Substitutions in a minibinder against a pyridoxamine 5'-phosphate oxidase domain protein

The starting design is a helical, 94-residue minibinder that rests mainly through its third helix on the target, a pyridoxamine 5'-phosphate oxidase N-terminal domain-containing protein from the Terrabacteria group. All structures and binding outcomes here are predicted, not measured.

Target: MTTAEDTGTLAIPGSHLDLLTRPICGVFTTLLPDGQPQSSLVWIDHDGTFARVNTTLDRRKGRNLLRNPKVSLLVVDPDNTGRFIQVRGDAELVTDAAVEHLDELTRAYTDHPAYYGFVYPADQQGREQRVICRIHARRITLDAIHA

Starting binder: GDPEAIKEMREILKFIAENSGIDVDEEVKKIFDNGFPPDAMDKAFDKMEDILDKLLKENPELAEEIKKYKDLVAQIETQFALWAADEKAKKKKQ

Along binder helix 3, D39, D42, D46, D50 and D53 form salt bridges with a basic patch made of target R59, R60, K61, R63 and R130. Helix 2 meets the target loop carrying V119, Y120 and P121. Binder P37 and P38 lie against target W43, while helix 4 reaches target L41 and D79. This design is the first baseline.

Problem: What does D42S+K43Y do in helix 3?

Solution: It gives a large predicted loss. In the baseline, D42 pairs with target R59 and K61, while K43 pairs with target E128 and hydrogen-bonds to target Q124. Serine and tyrosine supply neither charge, which may explain why the variant cannot be placed reliably.

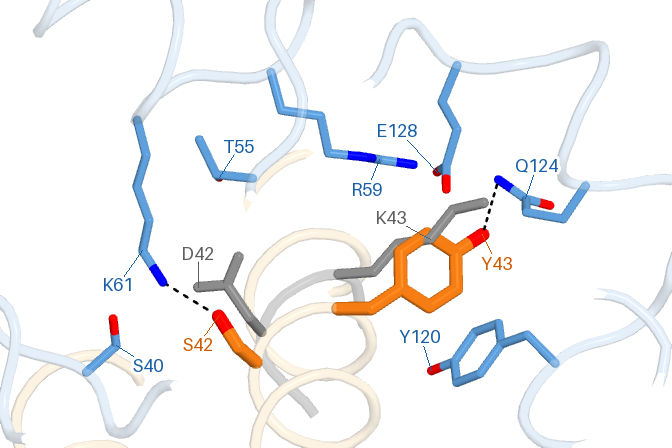
D42S+K43Y near target R59, K61, Q124 and E128, with old side chains gray, new ones orange and target residues blue. Here and below, any dashes link polar atoms that lie close in one sampled model; the discussion ignores those that don't recur across predictions.

Problem: How does E27G in helix 2 fare?

Solution: It is predicted to impair binding severely. E27 only grazes target Y120, so contacts do not explain the lack of a credible complex. Glycine may destabilize the helix.

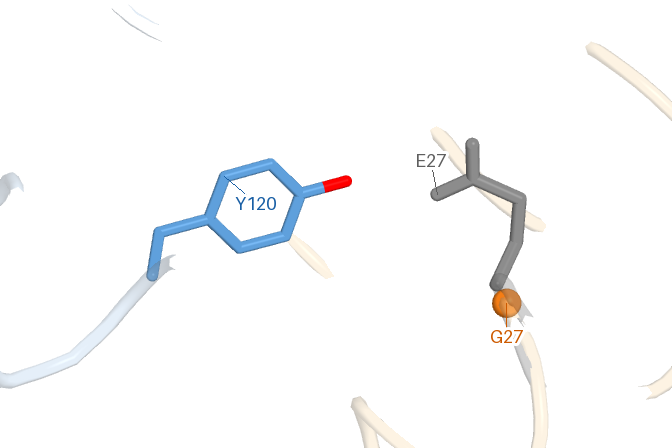
E27G near target Y120, overlaid on the baseline pose.

Problem: What follows from E49G+K92N, in helices 3 and 4?

Solution: The pair is predicted to be deleterious. G49 gives up a faint contact with target R60, and N92 trades a salt bridge to target D79 for a light touch on target P78. Binder K30 also stops leaning on target Y120. Either substitution could be responsible.

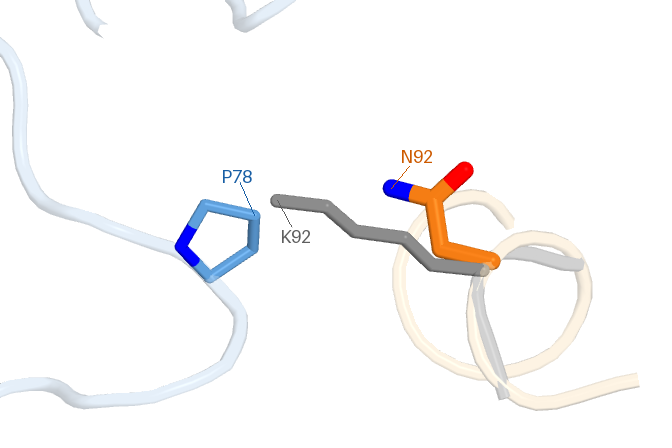
K92N near target P78, with the old binder overlaid on the new pose.

Problem: What is the effect of E27K+D39K+D46L?

Solution: A large loss is predicted, with no dependable pose. Baseline D39 pairs with target R59 and R130, and D46 binds both the side chain and backbone of target R60. Removing these acids and facing the arginines with lysine probably spoils the charge match, though the peripheral E27K may contribute.

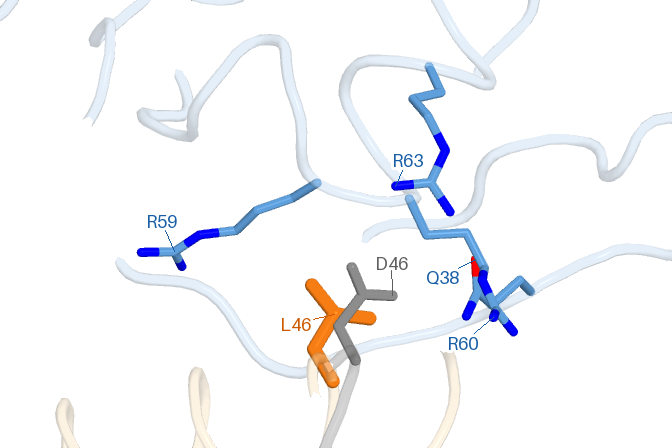
D46L near target R59, R60 and R63, overlaid on the baseline pose.

Problem: How does N34G+D50I compare with the baseline?

Solution: It is predicted to be strongly deleterious, and its placement is uncertain. Glycine lacks the side chain that N34 offers for hydrogen bonding to the backbone of target V119, and isoleucine cannot replace the salt bridges from D50 to target R60 and R63.

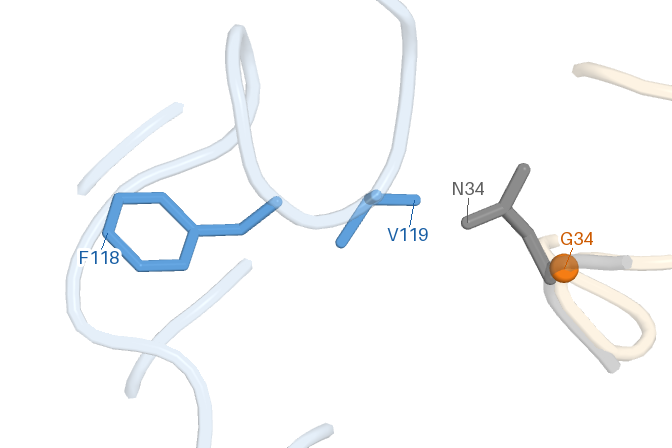
N34G beside target F118 and V119.

Problem: What about N34L+E49D+A81L?

Solution: This variant is predicted to be neutral and is not kept. L34 loses the hydrogen bond but lies against target V119 and Y120, D49 gains a salt bridge to target R60, and L81 meets target L41 as alanine does. The changes may offset one another, or each may matter little.

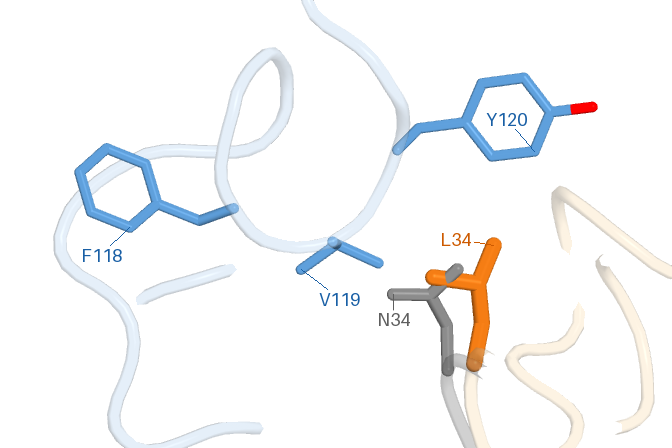
N34L beside target F118, V119 and Y120.

Problem: What happens with D42Y+E49A+D50Q?

Solution: The result is a large predicted loss, without a convincing complex. Three acids leave helix 3, including those pairing with target R59, K61, R60 and R63. Neutral replacements probably leave this basic patch poorly compensated.

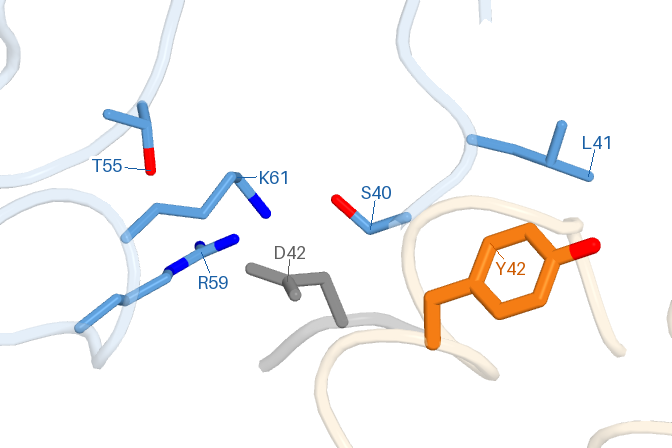
D42Y near target R59 and K61, overlaid on the baseline pose.

Problem: What does K43R do in helix 3?

Solution: It is predicted to improve binding and joins the baseline. Arginine keeps the salt bridge to target E128 and hydrogen-bonds to target Y120 in place of target Q124, which it now rests against. Its broader charged group may fit this site better, despite the nearby positive charges of target R59 and R130 and a lost contact between binder A40 and target Y120.

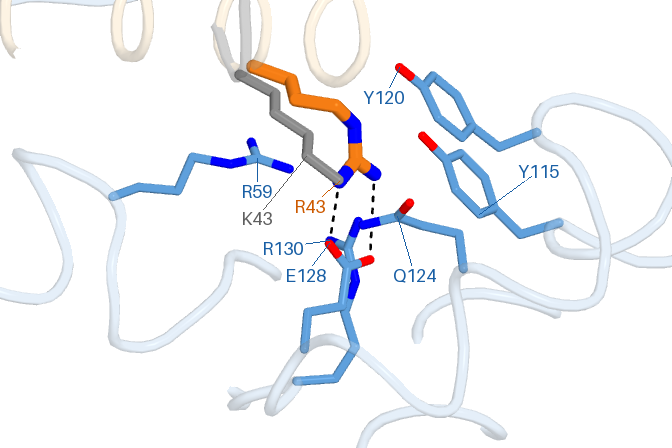
K43R among target R59, Y120, Q124, E128 and R130.

Problem: How does E27I+D42Y fare on this baseline?

Solution: It is predicted to impair binding greatly, leaving no reliable pose. E27 has only a glancing contact with target Y120, whereas D42 bridges target R59 and K61. Losing D42 is the more obvious suspect, but position 27 is also sensitive, at least to glycine.

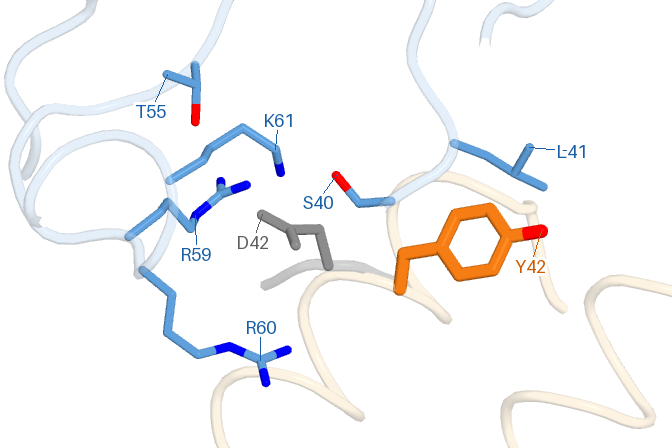
D42Y near target R59, R60 and K61, overlaid on the baseline pose.

Problem: What comes of D42W+D50K?

Solution: A heavy loss is predicted, and the binder finds no clear placement. Bulky tryptophan replaces the partner of target R59 and K61, while lysine replaces that of target R63. Crowding and charge repulsion are both plausible.

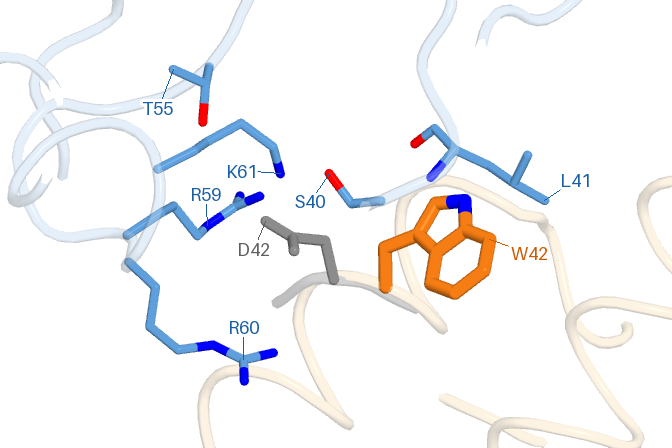
D42W near target S40, R59 and K61, overlaid on the baseline pose.

Problem: What is the outcome of D39G+R43K+E49Q?

Solution: The combination is predicted to be highly deleterious, with no trustworthy pose. It undoes K43R and neutralizes E49, which lies against target R60. It also removes D39, with its salt bridges to target R59 and R130 and hydrogen bond to target Y115, probably a major part of the cost.

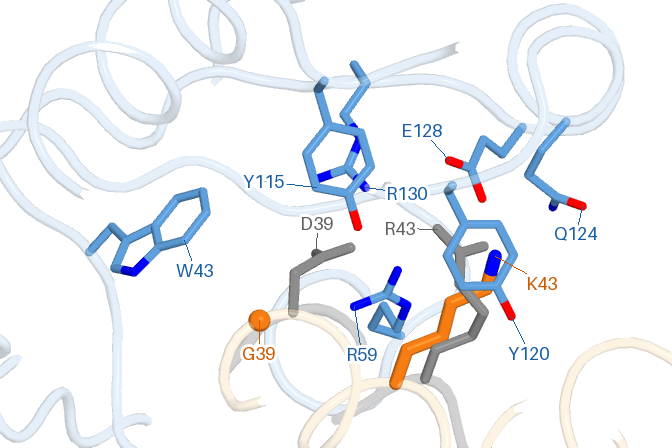
D39G+R43K near target R59, Y115, E128 and R130, overlaid on the baseline pose.

Problem: What does A85M+K92A do in helix 4?

Solution: It brings a predicted gain, and both substitutions are carried forward. Neither old residue holds a steady contact in the baseline that carries K43R. M85 now reaches target L41 on a strand, and A92 brushes target P78 and D79, although D39 loses its backbone hydrogen bond to target R59. The added hydrophobic packing is a plausible cause, but neither substitution is tested alone.

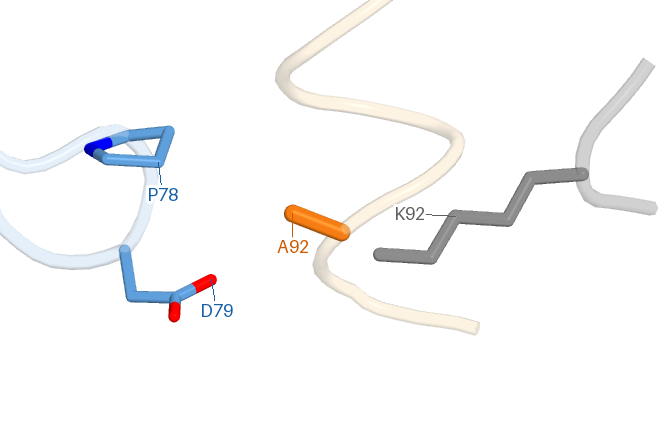
K92A near target P78 and D79, with the old binder overlaid on the new pose.

Problem: How does P37F+M41E+E49L perform?

Solution: A large predicted loss follows. In the loop before helix 3, F37 meets target V119 instead of target W43. E41 loses methionine's slight contact with target L41, and L49 stays against target R60 without the backbone hydrogen bond of E49. Although E27 gains a hydrogen bond to target Y120, N34 loses its bond to target V119 and K30 leaves target P121, suggesting that helix 2 shifts.

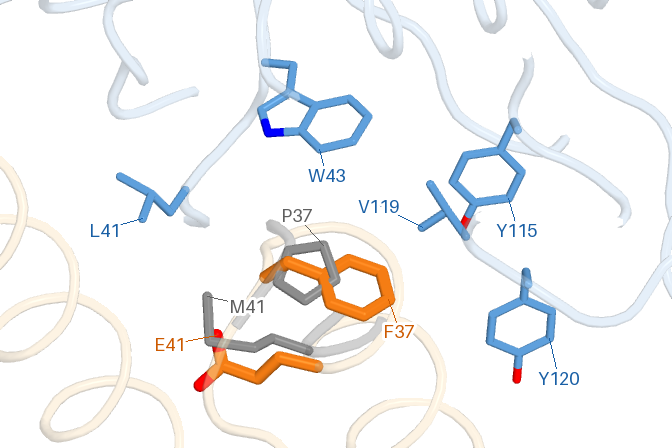
P37F+M41E near target L41, W43 and V119.

Problem: What does K91R change in helix 4?

Solution: Predicted binding is essentially unchanged, so the baseline stays. Neither lysine nor arginine makes a lasting target contact here.

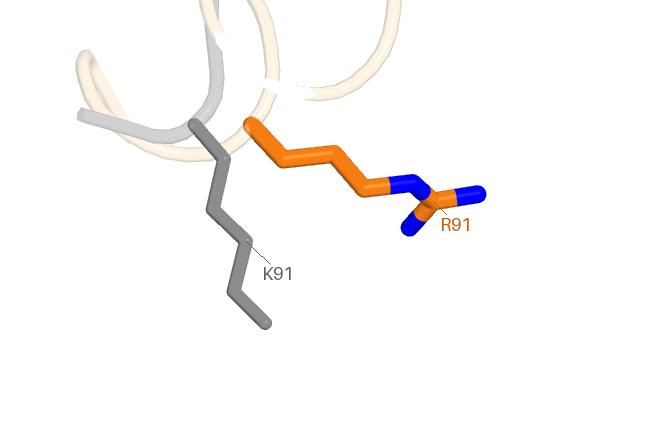
K91R, with no target residue close enough to be drawn.

Problem: What about K88F+K91R+K93R?

Solution: The set is predicted to be beneficial and is kept. Where K88 only skims target P23 and Y109, F88 nestles against target C25, W43 and Y109, a largely nonpolar site suited to an aromatic ring. R93 turns faint contacts into a salt bridge with target D79 and a hydrogen bond to the backbone of target P78. R91 grazes target Y109 and T110, and D39 regains its backbone hydrogen bond to target R59. The contacts point to F88 and R93, but individual contributions are unresolved.

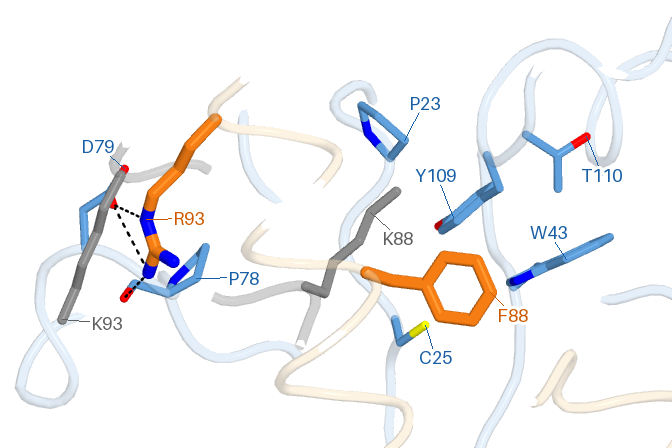
K88F+K93R near target C25, W43, P78, D79 and Y109.

The best design carries K43R+A85M+K88F+K91R+K92A+K93R, a large predicted gain over the start.

Final binder: GDPEAIKEMREILKFIAENSGIDVDEEVKKIFDNGFPPDAMDRAFDKMEDILDKLLKENPELAEEIKKYKDLVAQIETQFALWAMDEFAKRARQ

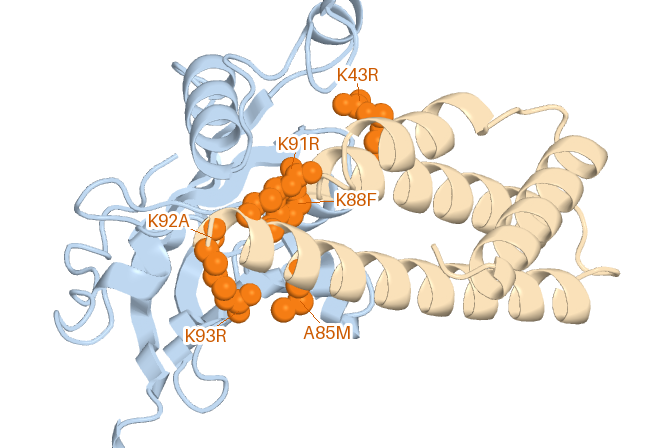
The final complex, with the target pale blue, the binder pale orange and side chains that differ from the start as orange spheres.

The predictions favor an acidic face on helix 3 against the target's basic patch, with aspartates at binder positions 39, 42, 46 and 50, and arginine at 43 to reach target E128 and Y120. They favor retaining P37 and P38 against target W43, and a side chain at 34, asparagine or possibly leucine, against target V119. On helix 4, the favored combinations place methionine at 85 against target L41, an aromatic ring at 88 against target C25, W43 and Y109, and arginine at 93 beside target D79.

They disfavor glycine at 27 and, on evidence from combined substitutions only, neutral or positive replacements for those aspartates, glycine elsewhere in the interface helices, and a bulky residue at 37 together with an acid at 41.